The target is a PqqD family peptide modification chaperone from Allosaccharopolyspora coralli.

Target sequence: MKVNLCRHVTHSAFPDGSAVLLDGKAGRYWQLNETGNLMLKHLLSGQSATETARLMGSELPVSPAQLEHDLAILITQLESANLVRRKK

Starting nanobody, numbered sequentially along the chain: EVQLVESGGGLVRAGGSLRLSCAASLRSSSFRILAMGWFRQDPGKEREFVAAIIWGGDSTSYPDSVKGRFTISKDNARNAVYLQMNNLKPEDTAVYYCAVAGDRSGFGEPKYYWGQGTQVTVSS

Folding the sequences together gives this model.
């Protein structure tokens, strides 16, 4: 499954690895910590949630299963906030 | 939790300029400003996003309707934000509200706080 940012959304990354999404139509924000921002960057590059979890699990002390669960929650949250949309 | 004081509104002819100011007063040292911005509203309509600036950096955002004419800036030391509005048009007439986005956690959607608004009127 792949996702894109909605057209009205900008992504601003910070030096500490965290980020914020701004919905430029509504003027609303969503804060991402370093891990959430890394997850989003992988998804936006076209990687599936499973591929993202596997790659991140090789570098973090977190199981791929936990990462896949966290990815599913993140995608659901961002979709519900009208910040991302699923690709075909 | 956050008090906002706006100033700088008024009457101006089309093509003119105004500069809006807004200062935030925080009740708690644990509150973190994520961003400040401006919205505007005509009576009976929904508020329209006008400009935002991210507090931890210098990223700004504007809708197409004001892009190139309006510039937002900040003063982190004063917790203040400014909106320079150039080449004003009659359709820019509205009440302009300052907004602060922030919270204590720094995750997900923050809380939003609004000023009382300042009237901007652009005559032909």
């Amino acid at each position: 499954m792949k996702v894109n940012l909605c057209r009205h959304v900008t992504h601003s990354a910070f030096p500490d690895g965290s980020a914020v999404l701004l919905d430029g139509k509504a003027g609303r924000y969503w804060q991402l910590n370093e891990t959430g921002n890394l997850m989003l960057k992988h998804l936006l590059s076209g990687q599936s949630a499973t591929e993202t979890a596997r790659l991140m699990g090789s570098e973090l002390p977190v199981s791929p299963a936990q990462l896949e669960h966290d990815l599913a929650i993140l995608i659901t949250q961002l979709e519900s906030a009208n910040l991302v949309r699923r690709k075909k | 939790e956050v008090q906002l004081v706006e100033s700088g509104g008024g009457l101006v002819r089309a093509g003119g300029s105004l500069r809006l100011s807004c200062a935030a007063s925080l009740r708690s040292s644990s509150f973190r400003i994520l961003a400040m911005g401006w919205f505007r509203q005509d009576p009976g309509k929904e508020r329209e996003f006008v400009a935002a600036i991210i507090w931890g950096g210098d990223s700004t955002s504007y809708p197409d309707s004001v892009k190139g004419r309006f510039t937002i800036s900040k003063d982190n030391a004063r917790n203040a934000v400014y909106l320079q509005m150039n080449n004003l048009k009659p359709e820019d007439t509205a009440v302009y509200y300052c907004a602060v986005a922030g919270d204590r956690s720094g995750f997900g959607e923050p809380k939003y706080y609004w000023g009382q608004g300042t009237q901007v009127t652009v005559s032909s």

Nothing here is measured in a lab: every structure and every effect on binding is a computer prediction.

The first step is P110S, in the binder's CDR3. What it does, basically, is cut predicted binding sharply. The proline rests against the target's Y29, and with serine the model finds no convincing way to dock the binder. Proline offers a nonpolar ring and stiffens the backbone, so the loss of either could be responsible.

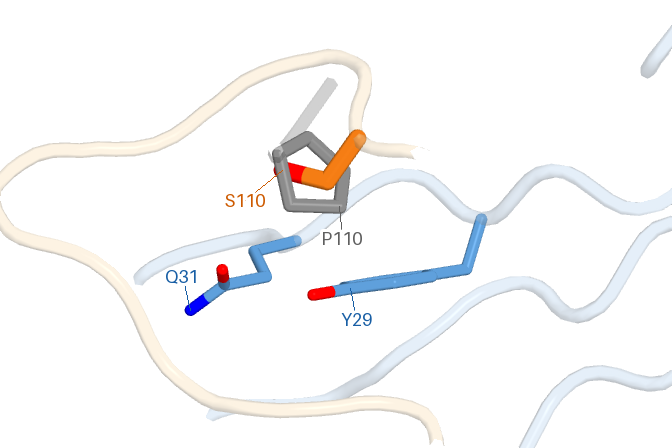
P110S beside the target's Y29 and Q31, with the old side chain in gray, the new one in orange and target residues in blue. In every panel, a dashed line is a polar contact in that particular model; some don't hold up in repeat predictions, and the text doesn't count them.

Next comes F107L, also in CDR3. With this variant, binding is expected to fall far below that of the starting design. The phenylalanine lies against the target's N33, while the leucine version has no reliable bound structure. Leucine is still hydrophobic, but it may be a poor substitute for a flat ring in this version of the loop.

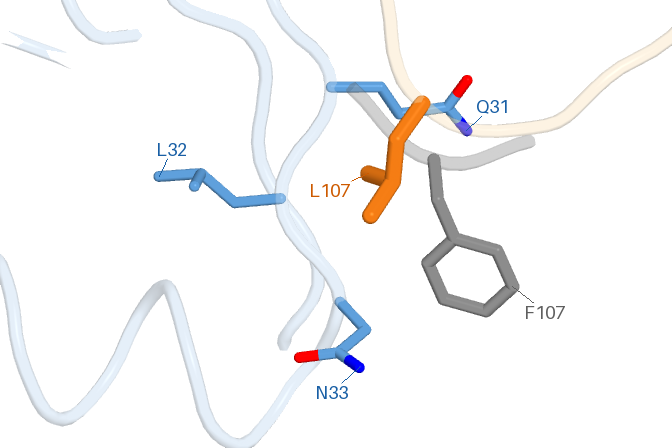
F107L with the target's Q31, L32 and N33.

G57D/A101G/F107W/K111H changes one position in CDR2 and three in CDR3. In the prediction, the combination appears to boost binding, and it becomes the working design. Where the binder's G57 only brushed the target's F14, D57 sits against the target's S12 and hydrogen bonds to it. Position 107 leaves the target's N33 for W30 and the helix residues Q77 and L78, a largely nonpolar patch that suits a big ring. G101 has less contact with the target's Y29 than the alanine did, and H111 just reaches it.

The rest of the interface shifts too. The binder's R32 gains a salt bridge to the target's D16, and its L34 and A52 meet the target's F14 and L22, respectively. Its A35 and I54 let go of the target's Y29, and its G108 loses a hydrogen bond to the target's Q31. With so much moving at once, no single mutation can take the credit.

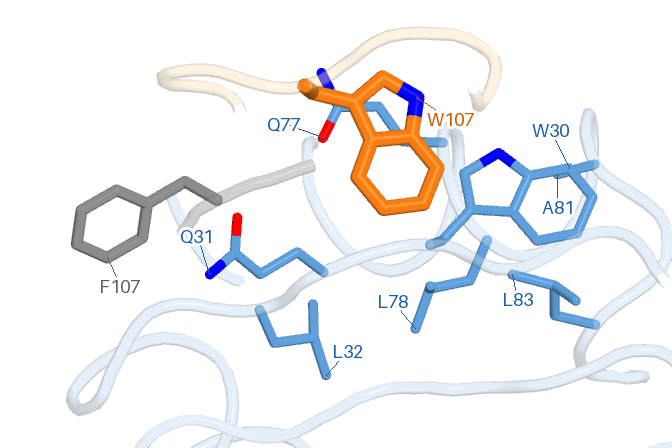
F107W with the target's W30, Q31, L32, Q77, L78, A81 and L83, the old binder laid onto the new pose.

The W107F mutation, which restores the original residue, leaves predicted affinity about where it is. Phenylalanine covers the same W30, Q77 and L78 on the target and adds L32. Reaching this patch therefore seems to depend on the other changes, with either ring able to fill it. The working design keeps W107.

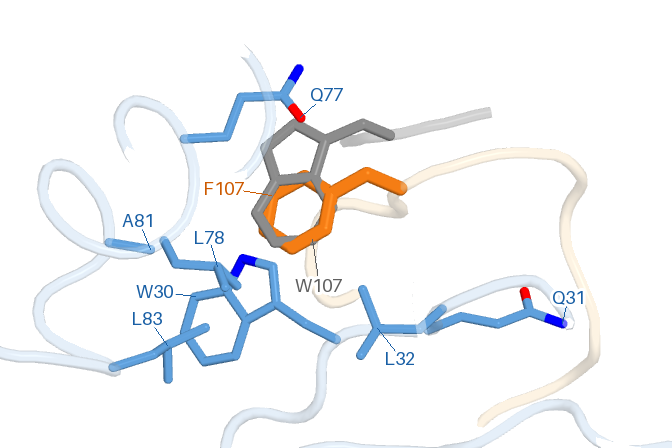
W107F with the target's W30, Q31, L32, Q77, L78, A81 and L83.

What G102S, in CDR3, does to predicted binding is essentially nothing. Position 102 hydrogen bonds to the target's Y29 through its backbone, which serine can do as well as glycine. Nearby, the binder's H111 gains a backbone bond to that tyrosine, while its D103 and R104 lose their bonds to the target's Q31. The glycine stays.

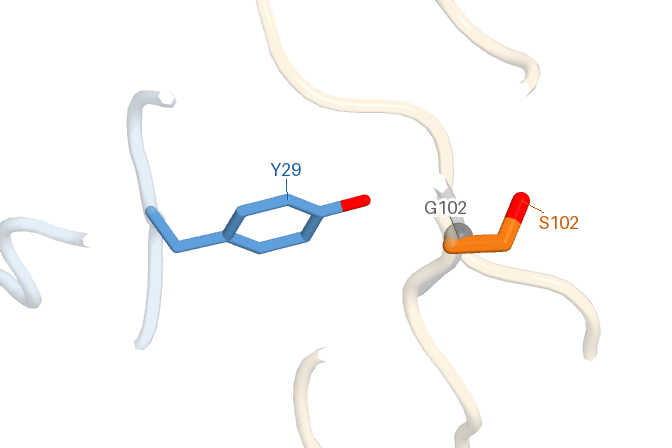
G102S next to the target's Y29.

Over in CDR1, what L34Y does is reduce predicted binding drastically. Leucine and tyrosine touch the same target residues, F14, V20, Y29 and Q31, and the only bond lost runs from the binder's D103 to Q31. The contacts hardly explain so large a drop. Possibly a longer, rigid side chain with a hydroxyl tip fits badly in a space that suits leucine.

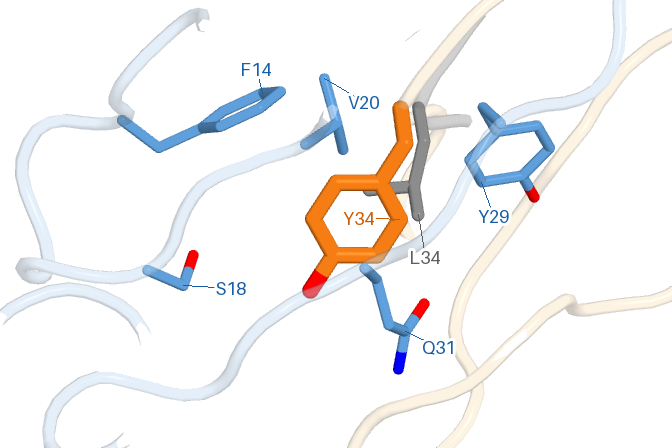
L34Y among the target's F14, S18, V20, Y29 and Q31.

One position along is A35L. With this variant, binding is expected to rise above that of the working design. Alanine makes no lasting contact, whereas leucine reaches L22 and Y29 on the target's strands, probably burying nonpolar surface that a methyl group leaves uncovered. The binder's A52 gives up its contact with L22, and its H111 gains a backbone hydrogen bond to Y29. A35L joins the working design.

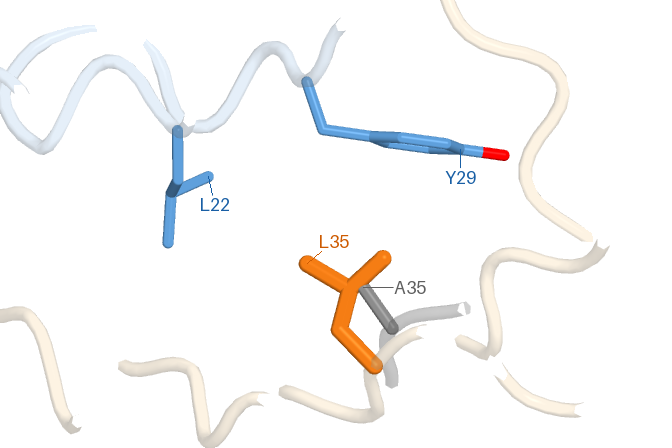
A35L with the target's L22 and Y29.

Back in CDR2, D57L appears to compromise binding in the model. Aspartate hydrogen bonds to the target's S12, while leucine cannot and lies against the target's F14 instead. The binder's I54 also loses the target's S12 and L22, and its W107 loses L83, although its P110 picks up W30. A polar partner for the serine seems more useful here than extra hydrophobic surface, so D57 stays.

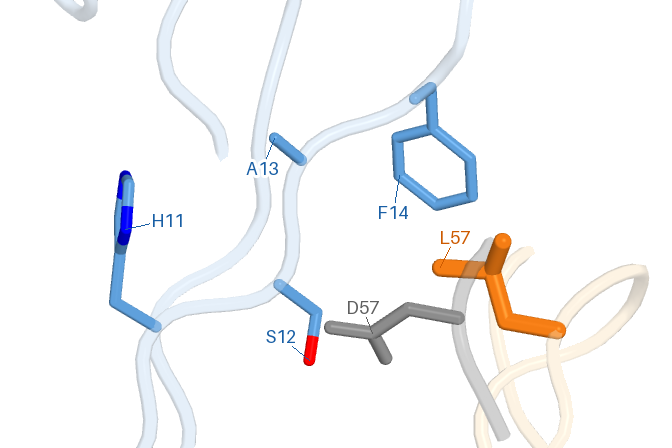
D57L with the target's H11, S12, A13 and F14.

The neighboring D58G mutation spares predicted affinity. Neither aspartate nor glycine holds a contact with the target from this position. The binder's S59 does lose its hydrogen bond to the target's S12, which suggests that this particular bond is dispensable. The working design is unchanged.

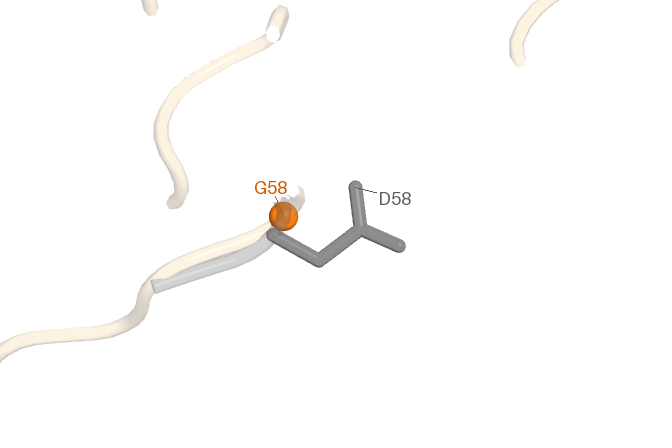
D58G, with no target residue close enough to draw.

T60Y/D103Y/R104K/P110F combines one CDR2 mutation with three in CDR3. What this variant does to predicted binding is weaken it severely, and no trustworthy complex emerges. In the working design, T60 grazes the target's T10, D103 and the backbone of R104 hydrogen bond to its Q31, and P110 rests on its R28 and Y29. Losing the proline is a reasonable suspect given P110S, but three bulky rings arrive together and the blame cannot be assigned.

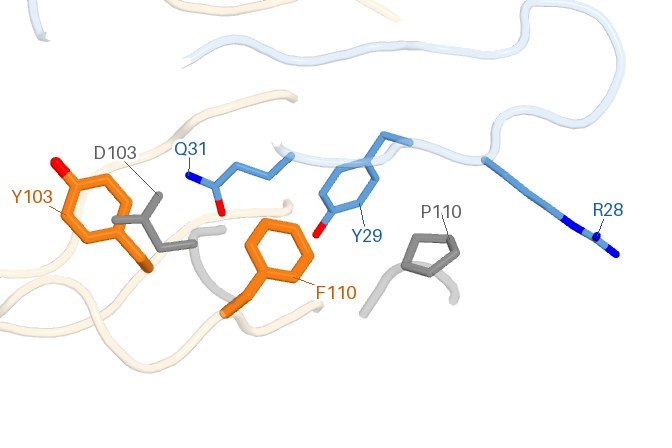
P110F and D103Y with the target's R28, Y29 and Q31, the variant laid onto the earlier design's pose.

What R104S does, basically, is leave predicted binding as it was. The hydrogen bond to the target's Q31 comes from the binder's backbone and survives the swap, so arginine's length and charge seem to add little. The working design retains R104.

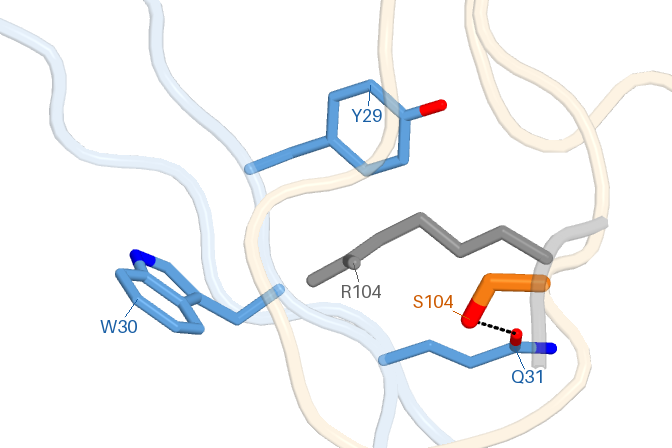
R104S near the target's Y29, W30 and Q31.

With G108T, further along CDR3, binding is expected to stay level with the working design. Glycine makes a backbone hydrogen bond to the target's W30, while threonine only skims that residue. The loop apparently has enough other attachments to do without the bond, but threonine offers no gain and is not kept.

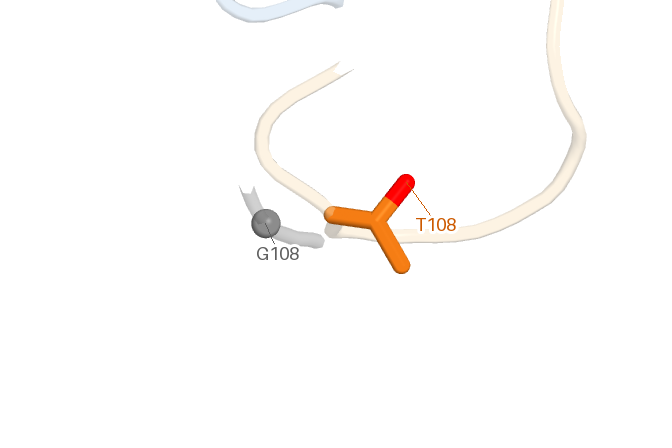
G108T, with no target residue near enough to be shown.

A52V/G56T/D57E/T60L falls entirely within CDR2. By the prediction, it appears to compromise binding badly. V52 and T56 turn glancing contacts with the target's L22 and F14 into fuller ones, E57 keeps the hydrogen bond to its S12, and L60 loses a faint contact with its T10. Elsewhere, the binder's S61, G108 and E109 gain contacts with the target's G24, Q31 and W30, respectively.

Against that, the binder's L35 comes off the target's L22, its I54 comes off F14, and its S59 loses the bond to S12. The larger side chains may be displacing better-placed neighbors, though the contacts alone do not account for the size of the drop.

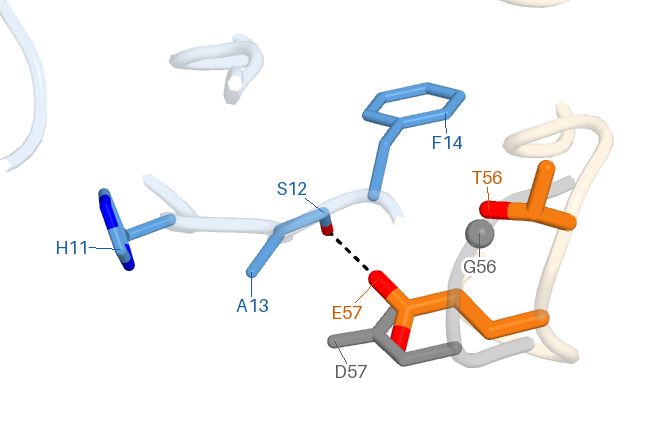
D57E and G56T with the target's H11, S12, A13 and F14.

The L35E mutation is predicted to cost a great deal of affinity, leaving no dependable bound pose. Leucine covers the target's L22 and Y29, and glutamate would put a negative charge against that largely nonpolar surface. Stripping water from a carboxylate without giving it a partner is expensive, which is the likely problem.

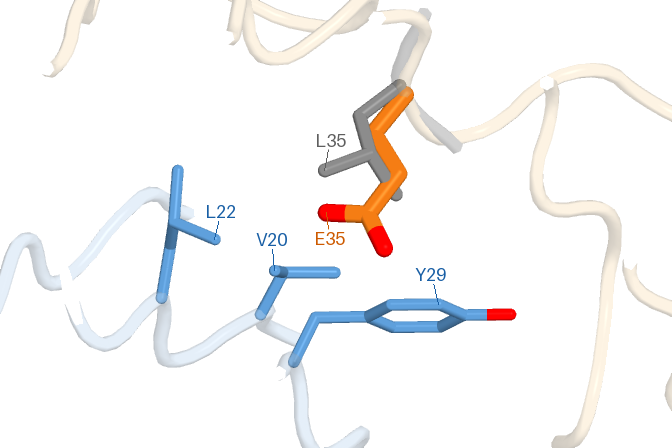
L35E with the target's V20, L22 and Y29, the variant laid onto the earlier design's pose.

L35V/G56V/G102L/W107I touches all three CDRs. What it does to predicted binding is next to nothing. V35 keeps the target's Y29 but loses L22, and V56 settles against its F14. L102 gives up the backbone bond to the target's Y29, only grazing it and Q31. I107 leaves the patch around the target's W30 and barely reaches Q31.

Meanwhile, the binder's R32 and A52 pick up the target's F14 and L22, as its I54 loses F14 and its D57 and S59 loosen their hold on S12. Gains may be offsetting losses, but a ring at 107 is evidently not essential in every setting. None of these mutations is carried forward.

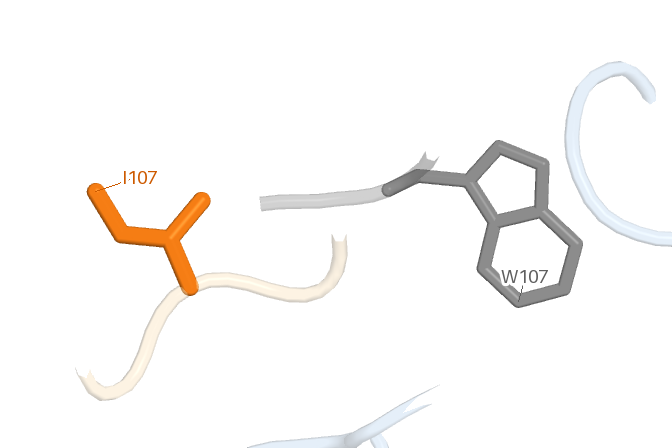
W107I with the old binder laid onto the new pose and no target residue close enough to draw.

What A52Y/W55F/D103P/Y112N does, across CDR2 and CDR3, is lower predicted binding steeply, with no credible docked structure. Beforehand, A52 and W55 lightly touch the target's L22 and F14, and D103 hydrogen bonds to its Q31. Y112 lies on the target's G27 and Y29 and hydrogen bonds to the G27 backbone. Asparagine would struggle to replace that ring, but crowding at 52 or a proline kink at 103 could matter just as much.

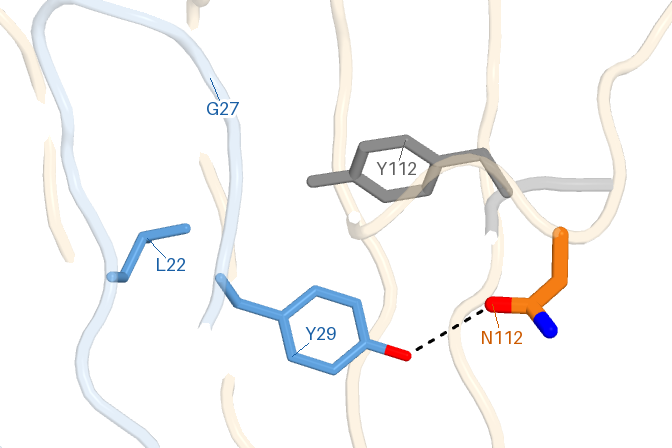
Y112N with the target's L22, G27 and Y29.

With E109D in CDR3, binding is expected to match that of the working design. Both acids form a salt bridge with the target's R28, whose long, flexible side chain can presumably accommodate the shorter partner. The glutamate remains.

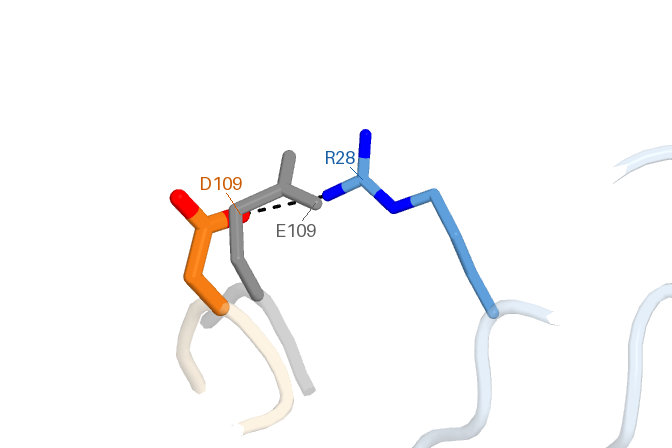
E109D with the target's R28.

In the model, R32S in CDR1 appears to weaken binding. The binder's arginine pairs with D16 in a target loop, while serine, short and uncharged, makes no lasting contact. The binder's W107 also slips off the target's Q77 and L78, so the salt bridge may help hold the whole binder in position. R32 is kept.

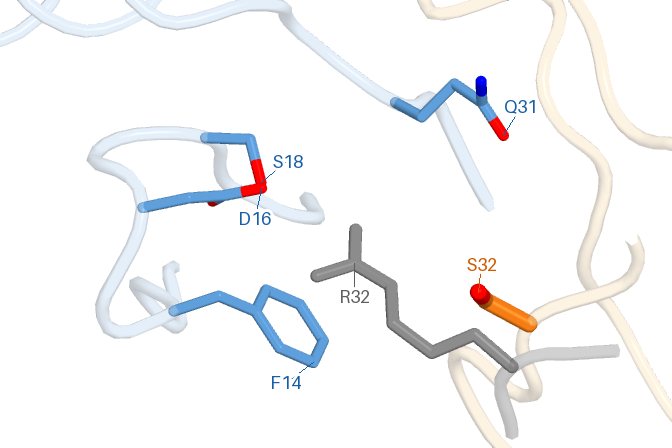
R32S with the target's F14, D16, S18 and Q31.

The L35I mutation leaves predicted affinity essentially intact. Isoleucine covers the target's L22 and Y29 just as leucine does, suggesting that size and hydrophobicity matter more here than exact branching. The working design keeps leucine.

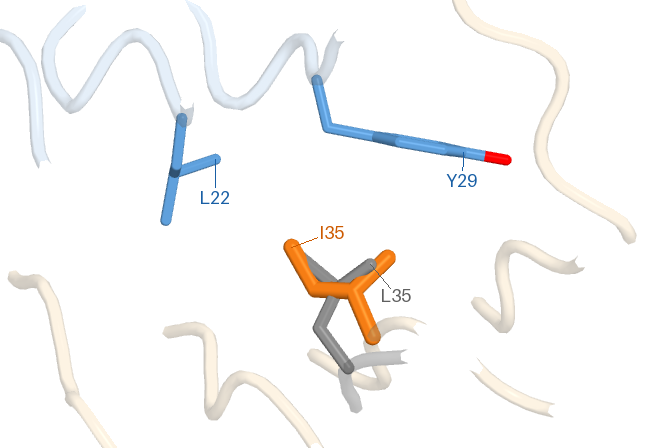
L35I with the target's L22 and Y29.

The best design overall carries A35L/G57D/A101G/F107W/K111H. It is predicted to bind far better than the starting nanobody, though confidence in its modelled interface is only moderate.

Final sequence: EVQLVESGGGLVRAGGSLRLSCAASLRSSSFRILLMGWFRQDPGKEREFVAAIIWGDDSTSYPDSVKGRFTISKDNARNAVYLQMNNLKPEDTAVYYCAVGGDRSGWGEPHYYWGQGTQVTVSS

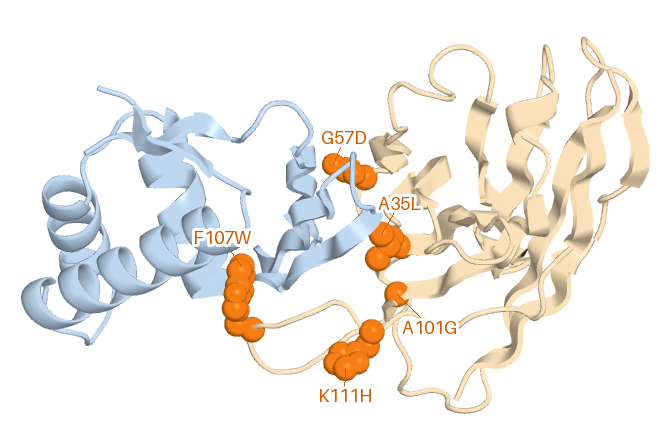
The final complex, with the target in pale blue, the binder in pale orange and the side chains that differ from the start as orange spheres.

For this target, the predictions favor covering the nonpolar strand surface of F14, V20, L22 and Y29 with medium-sized aliphatic side chains. On the binder, that means leucine at 34 and leucine or isoleucine at 35, alongside I54. Tyrosine at 34 and glutamate at 35 are the choices to avoid, and alanine at 35 seems too small.

Around that core, they favor matched polar partners: arginine at binder position 32 for the target's D16, and aspartate over leucine at 57 for its S12. Either acid at 109 pairs with the target's R28.

In CDR3, the predictions favor keeping P110 against the target's Y29. Y112 beside it is also prudent to keep, though it is never tested alone. Tryptophan or phenylalanine at 107 covers the target's W30, Q77 and L78, and aliphatic residues there give mixed results. Binder positions 58, 102, 104 and 108, which make backbone contacts or none, tolerate the single swaps tried, while enlarging several CDR2 side chains at once looks risky.